Scientist: A tryptophan sits on one of the helices lining this site, on a DUF2294 domain-containing protein from Bacillota. Our binder is a 63-residue minibinder with three helices.

The target is MKIDVKTLEKLVWIIYKRFFIEKGKLKDIQIKIDQYIQIRMVLVYKGIETKIHIDARPYVNEDIIIDSQGSIRYGFLKLNYAKMLQEWVKDIPQVSVNNTQIRVKNEYLQDIRLNSQEIELELY

The starting binder is NDEKALIALAKLIAIFLAGIFIALPKDDDDDEDEEKENREALKSIMKGDNKEIEEVVKEVKSQ

Predicted complex (target, then binder):
Amino acid sequence: MKIDVKTLEKLVWIIYKRFFIEKGKLKDIQIKIDQYIQIRMVLVYKGIETKIHIDARPYVNEDIIIDSQGSIRYGFLKLNYAKMLQEWVKDIPQVSVNNTQIRVKNEYLQDIRLNSQEIELELY
Amino acid sequence: NDEKALIALAKLIAIFLAGIFIALPKDDDDDEDEEKENREALKSIMKGDNKEIEEVVKEVKSQ
């Protein structure tokens, strides 16, 4: 299955509107896909503008593995991306983090491939 | 098959967005309840009660 960046952006907006609209205001999201998924987000959280830049390379090795790097700026405060990932997954046994590598329990995916401006998902 | 792949992807996106709001700075006074709510929502998504996620997939397909 192939999913283009426009569909990915739509999914983010729909999920934001259904589950997170009262948590903050998502002002913008831009996704580009090349060798990495490049995510650039702007949101307002508790009245303060937050800029999120993440580069991620997902692949399957039994689980879903995501090699990532990122920066998060909350107003003028630069947050430590690796530390935030660890706090994020602290109590979730299906997800683990080693530095900035994320591992997610995999039930469905045989493969993940990145193509120009699209992601390809292969199911069992 | 396509629907299952979109559900998995939508779950990953929901987990990602929940993680952002869990990780952002909290106020001293009342954020403890908000964090518990965010983590409980994340656990529910991970456990695979997919009805809300299935509605997301239907909405994106209708656009």

What kind of evidence do we have?

Colleague: Structures and outcomes are all computed, with each effect judged from a model's assessment of the interface and nothing measured in a lab. That tryptophan is the target's Trp88, which lies against the binder's first helix.

Scientist: The first trial is p.Leu24Pro. The binder's Leu24, in the loop after that helix, rests on target Tyr45. What happens?

Colleague: It is computed to be unfavorable. Proline still touches Tyr45, but binder Phe21 loses that contact. Proline's constrained backbone may shift the end of the helix.

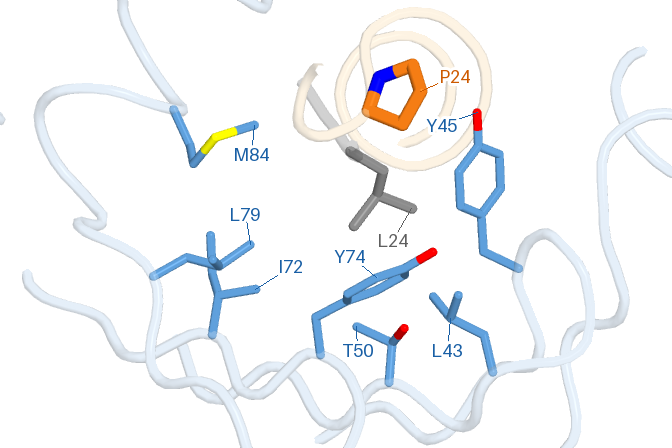
p.Leu24Pro near target Tyr45 and Tyr74, with the old side chain gray, the new one orange and target residues blue. These views use one predicted model apiece and draw its polar contacts as dashes; some don't hold up in repeat predictions, and the text doesn't count them.

Scientist: What about p.Ala10Phe + p.Ile13Phe + p.Glu59Val? In the first helix, Ala10 grazes target Ile15, and Ile13 meets target Leu11, Val12 and Ile15. In the third, Glu59 touches target Ile14 and pairs with Arg18.

Colleague: The set is computed to be unfavorable. Both rings find hydrophobic partners, but binder Leu9 loses target Leu8 and Leu11, and Val59 makes no lasting contact. Crowding or the missing salt bridge could be responsible.

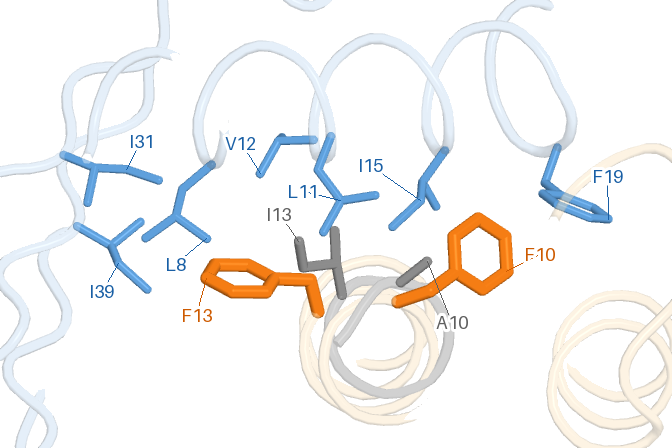
p.Ala10Phe and p.Ile13Phe with target Leu8, Leu11, Val12, Ile15 and Phe19.

Scientist: And p.Glu55Asp, where the third helix only brushes target Arg18?

Colleague: That comes out neutral. Aspartate keeps the charge and the same marginal contact, so the starting design stays.

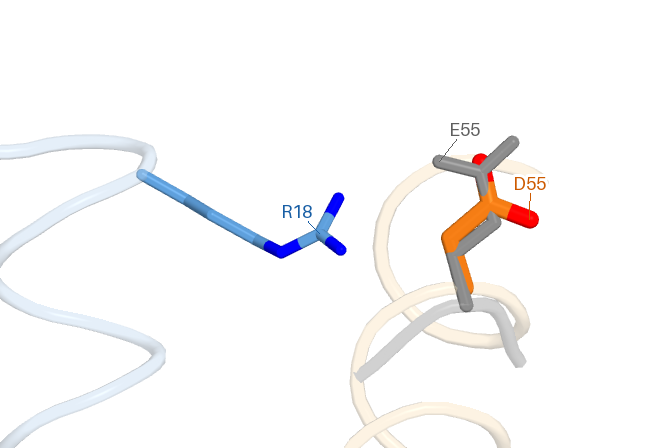
p.Glu55Asp beside target Arg18.

Scientist: Next is p.Asp2Glu + p.Ala41Leu + p.Val60Tyr. Asp2 touches target Met1, Ala41 in the second helix has no steady partner, and Val60 in the third meets target Leu11 and Ile14.

Colleague: This is computed to be favorable and becomes the best design so far. Glu2 keeps its contact, and Leu41 reaches target Phe19 and Phe20. Tyr60 lies against target Thr7, Lys10 and Leu11, hydrogen bonding to Thr7. The larger side chains probably cover more surface, though no single replacement can take the credit.

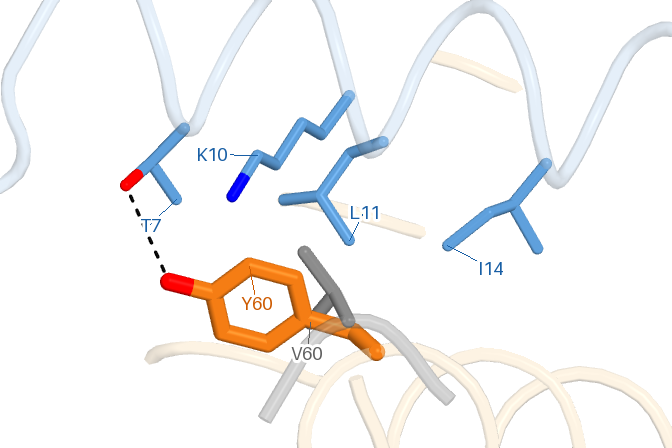
p.Val60Tyr among target Thr7, Lys10, Leu11 and Ile14.

Scientist: Building on that, what does p.Ala8Val do? Ala8, in the first helix, hardly reaches target Tyr108.

Colleague: The computed effect is negligible, so it is not kept. Valine contacts target Tyr108 and Leu109, but that patch seems to add little.

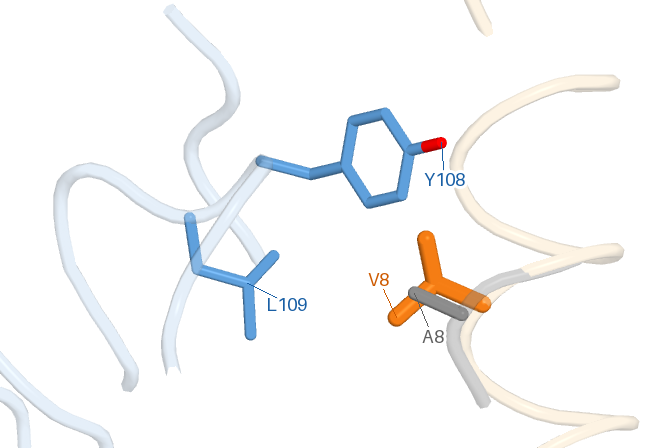
p.Ala8Val near target Tyr108 and Leu109.

Scientist: Take p.Leu17Val + p.Phe21Ser + p.Val56Pro. Leu17 meets target Ile15, Tyr16 and Phe20. Phe21 spans target Phe20, Lys23, Gly24, Leu43 and Tyr45, while Val56 covers target Ile14, Ile15 and Phe19.

Colleague: Together they are computed to be unfavorable. Val17 retains its partners and adds Phe19, but Ser21 keeps only Phe20, and Pro56 trades Ile15 and Phe19 for Arg18. Removing the ring likely leaves a gap, and proline may distort the third helix.

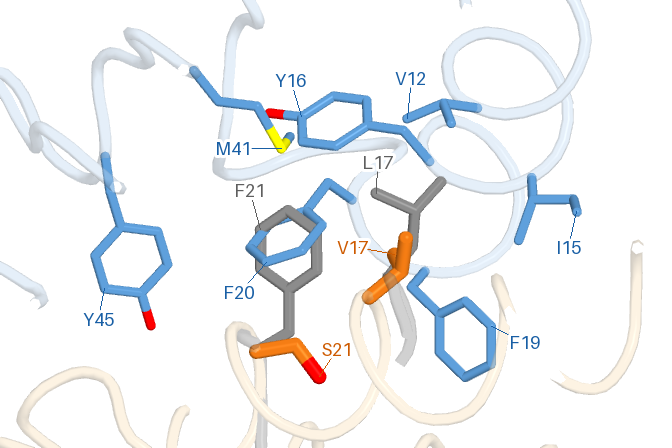
p.Leu17Val and p.Phe21Ser with target Tyr16, Phe19, Phe20 and Tyr45.

Scientist: How does p.Ile20Leu fare? Ile20, in the first helix, sits on the target's strand residues Met41 and Ile52.

Colleague: About the same, and Ile20 stays. Leucine holds Ile52 and loses Met41, so a similar hydrocarbon side chain appears sufficient.

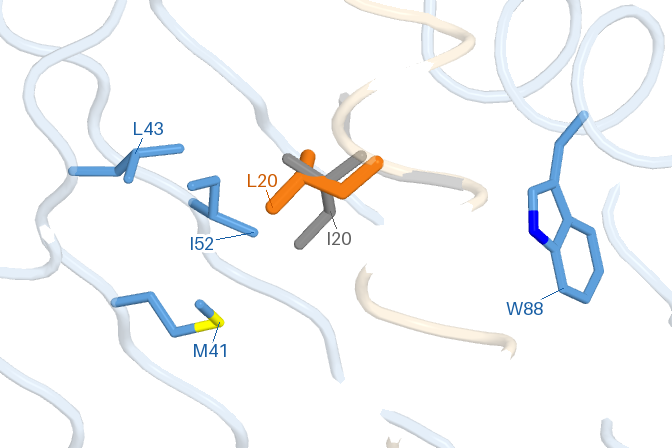
p.Ile20Leu near target Met41, Leu43 and Ile52.

Scientist: And p.Ile13Leu, against target Leu11, Val12 and Ile15?

Colleague: It is computed to be neutral and is not adopted. Leucine keeps the same partners, suggesting that either branching pattern fits.

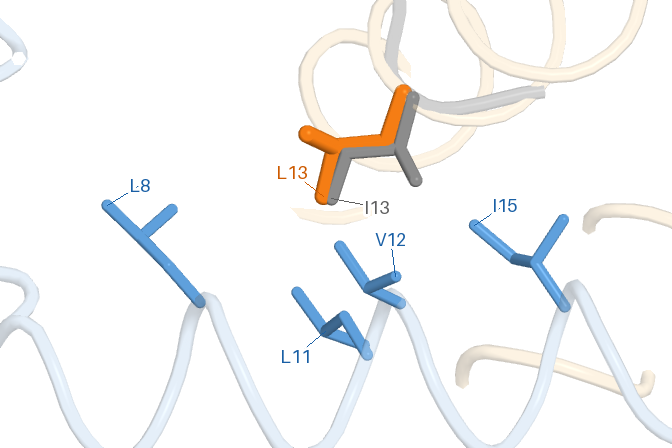
p.Ile13Leu against target Leu11, Val12 and Ile15.

Scientist: Now p.Glu34Arg + p.Lys43Glu + p.Glu59Lys. In the second helix, Glu34 currently skims target Lys23 and Tyr45, and Lys43 skims target Asp91. Glu59 has its salt bridge to target Arg18.

Colleague: These charge reversals are computed to be unfavorable. Arg34 sits loosely by target Lys23 and Lys46, while Glu43 and Lys59 have no stable partners. Placing positive charges near the target's own may explain it.

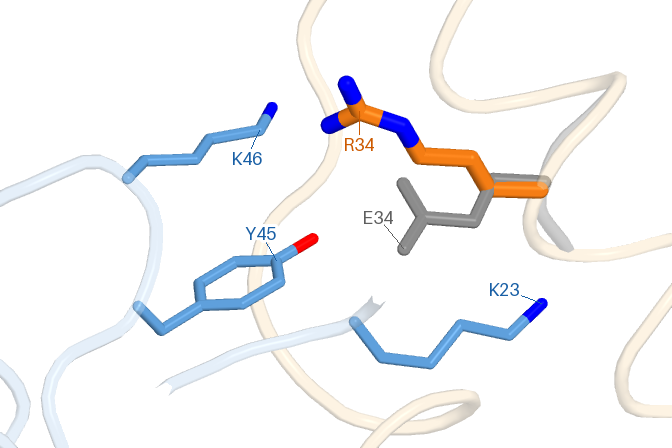
p.Glu34Arg near target Lys23, Tyr45 and Lys46.

Scientist: What of p.Ile20Met + p.Ala23Ser + p.Leu24Asp? The old residues contact target Met41 and Ile52, Met84, and Tyr45, respectively.

Colleague: The combination is computed to be unfavorable. Met20 adds target Leu43 and Asp24 pairs with target Lys46, but Ser23 makes only glancing contacts. Binder Phe16 loses target Ile39 and Met41, and binder Phe21 loses Tyr45. The new salt bridge apparently cannot offset the lost packing.

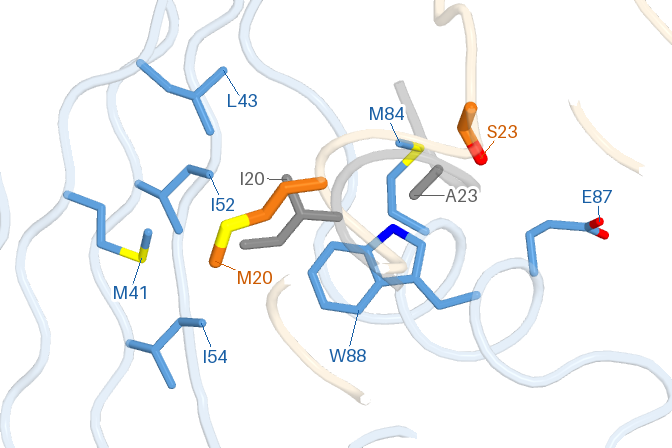
p.Ile20Met and p.Ala23Ser with target Met41, Leu43, Ile52 and Met84.

Scientist: Then p.Ile45Phe. Ile45, in the second helix, has no consistent target contact.

Colleague: This replacement is computed to be favorable, giving a new best design so far. The ring reaches target Phe19 and Phe20, alongside binder Leu41, and binder Glu34 gains a hydrogen bond to target Tyr45. Phenylalanine probably bridges a gap that isoleucine cannot, covering two aromatic side chains.

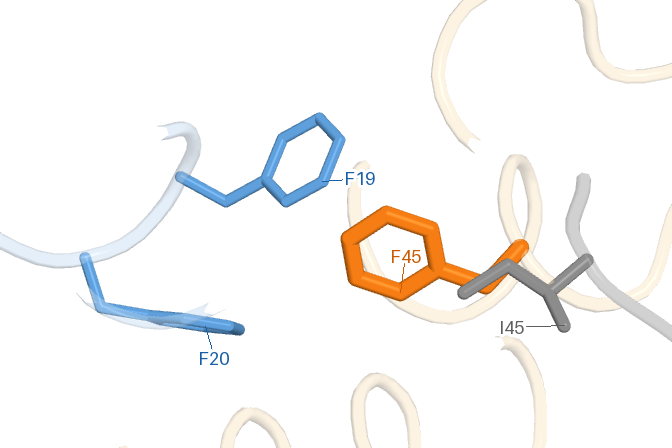
p.Ile45Phe beside target Phe19 and Phe20.

Scientist: From there, consider p.Ala18Gly + p.Ile22Thr + p.Met46Lys. Ala18 touches target Phe20, Ile22 touches target Trp88, and Met46 meets target Ile92 and Gln94.

Colleague: There is no clear computed change, so none is kept. Gly18 and Thr22 largely let go, while Lys46 of the binder keeps Ile92 and hydrogen bonds to the backbone of target Trp88 and Lys90. Gains and losses may cancel.

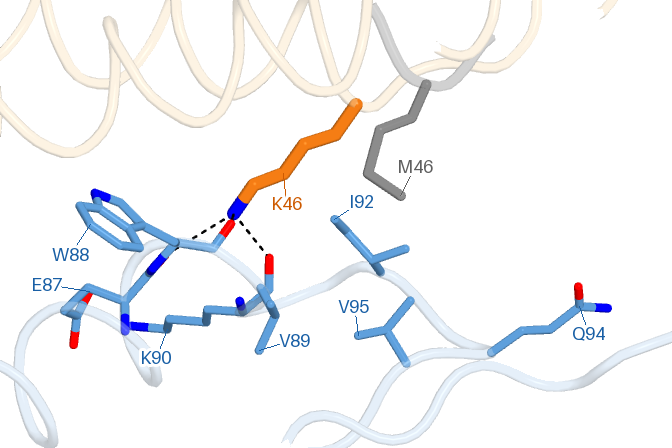
p.Met46Lys near target Trp88, Lys90, Ile92 and Gln94.

Scientist: How about p.Ile15Phe + p.Leu24Tyr + p.Asp31Tyr? Binder Ile15 leans on target Trp88 with a backbone hydrogen bond, Leu24 touches target Tyr45, and Asp31 pairs with target Lys46.

Colleague: That is computed to be unfavorable. Phe15 moves to target Val89, Ile92 and Val95. Tyr24 adds target Tyr74 and a hydrogen bond to Thr50, and Tyr31 lies against target Tyr45 and Lys46. Losing the salt bridge may matter, but the contacts give no clear explanation.

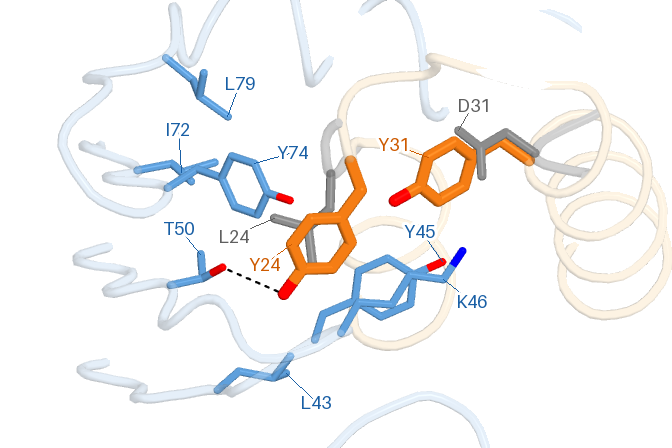
p.Leu24Tyr and p.Asp31Tyr with target Tyr45, Lys46, Thr50 and Tyr74.

Scientist: What does p.Ile20Asn do where isoleucine meets target Met41 and Ile52?

Colleague: On its own, it is computed to be unfavorable. Asparagine keeps only Ile52, just as leucine does without penalty. The likely cost is therefore a polar amide in hydrophobic surroundings.

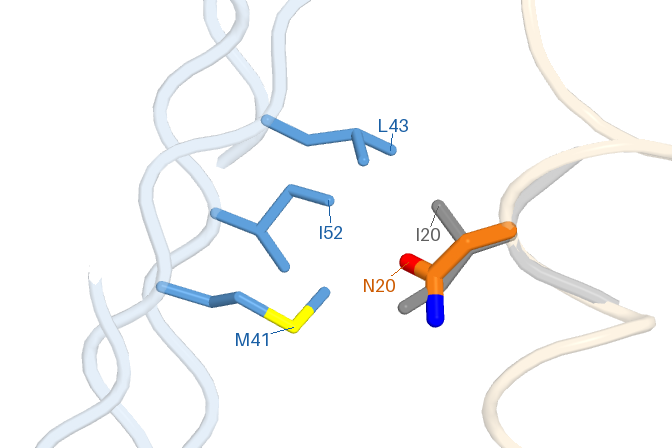
p.Ile20Asn near target Met41, Leu43 and Ile52.

Scientist: And p.Ala8Val in the design carrying Phe45, with Ala8 still just short of target Tyr108?

Colleague: Neutral again, so alanine remains. Valine touches Tyr108, and binder Glu34 loses its hydrogen bond to target Tyr45. Neither seems decisive.

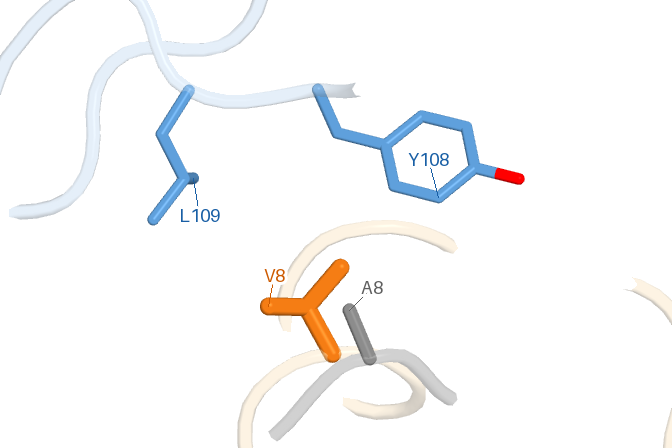
p.Ala8Val beside target Tyr108 and Leu109.

Scientist: Next comes p.Leu17Met + p.Glu52Leu + p.Val56Phe. Leu17 contacts target Ile15, Tyr16 and Phe20, Glu52 contacts target Phe19, and Val56 contacts target Ile14, Ile15 and Phe19.

Colleague: This set is computed to be strongly unfavorable. Met17 exchanges Ile15 for target Met41, while Leu52 and Phe56 keep the old partners. However, binder Leu41 loses Phe19, and Tyr60 loses its hydrogen bond to target Thr7. The bulky ring at 56 may displace its neighbors, though it is not tested alone.

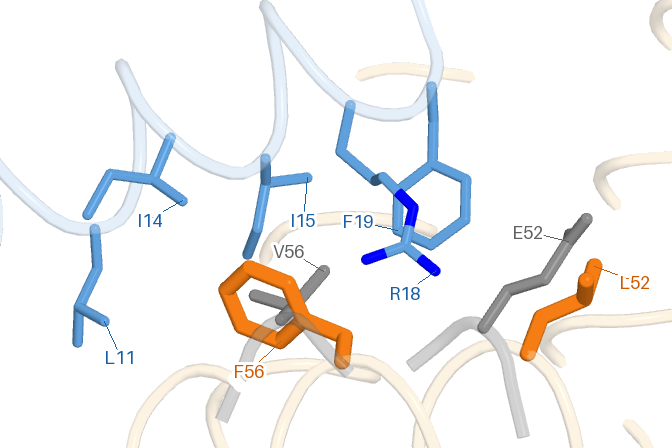
p.Glu52Leu and p.Val56Phe with target Ile14, Ile15, Arg18 and Phe19.

Scientist: What about p.Phe16Met + p.Ala23Lys + p.Leu24Tyr? Phe16 reaches target Ile39, Met41 and Ile54, Ala23 touches target Met84, and Leu24 touches target Tyr45.

Colleague: The result is computed to be unfavorable. Lys23 of the binder moves to target Trp88, and Tyr24 to target Tyr74, Leu79 and Met84. Met16 has no persistent contact, so losing an anchor on the strands is a plausible cause.

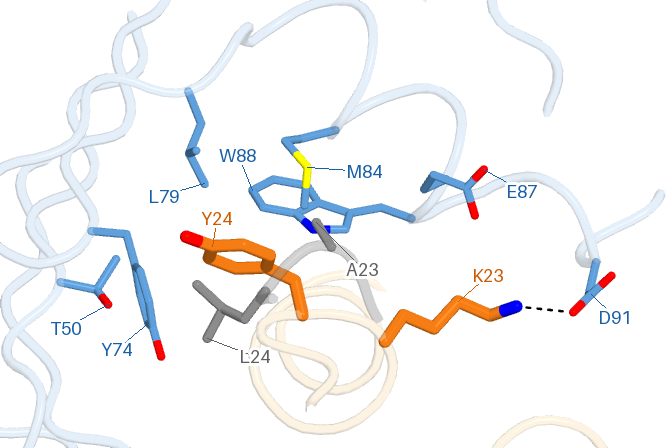
p.Ala23Lys and p.Leu24Tyr with target Tyr74, Leu79, Met84 and Trp88.

Scientist: And p.Ala10Gly + p.Glu55Leu + p.Glu59Leu? Ala10 grazes target Ile15, Glu55 grazes target Arg18, and Glu59 touches target Ile14 while pairing with Arg18.

Colleague: These are computed to be unfavorable by a wide margin. Gly10 and Leu55 remain marginal, and Leu59 disengages. Binder Glu52 picks up Arg18, but Val56 loses target Ile15. Removing two acids near the arginine may hurt, and glycine may loosen the first helix.

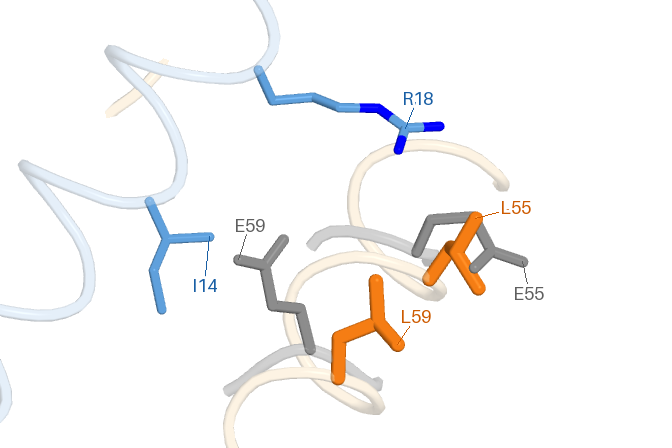
p.Glu55Leu and p.Glu59Leu near target Ile14 and Arg18.

Scientist: Which design is best overall?

Colleague: The one carrying p.Asp2Glu + p.Ala41Leu + p.Ile45Phe + p.Val60Tyr. It is computed to be far more favorable than the start, with a confidently predicted interface.

Its sequence is NEEKALIALAKLIAIFLAGIFIALPKDDDDDEDEEKENRELLKSFMKGDNKEIEEVVKEYKSQ

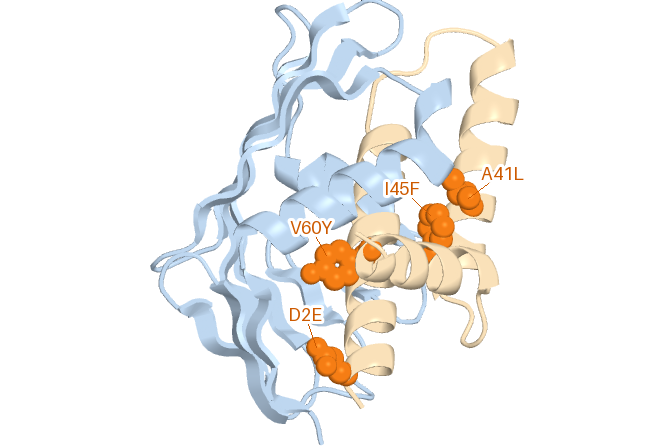
The final complex, with the target pale blue, the binder pale orange and the replaced side chains as orange spheres.

Scientist: So what does this target want from a binder?

Colleague: The predictions favor a hydrophobic first helix: Leu9, Ile13 and Leu17 against the target's helix, Phe16, Ile20 and Phe21 toward its strands, and Ile15 by its Trp88. Leucine serves equally at 13 and 20. They also favor covering target Phe19 and Phe20, most clearly with Phe45. Leu41 and Tyr60 look useful, although they arrive together with Glu2.

Around that core, the predictions favor compact Val56 and acids facing the target's positive charges, with Glu59 at Arg18 and Asp31 at Lys46. Avoid asparagine at 20 and proline at 24, each unfavorable alone. On the weaker evidence of combined replacements, also avoid removing the rings at 16 and 21, putting proline or a bulky ring at 56, or giving up the acid at 59.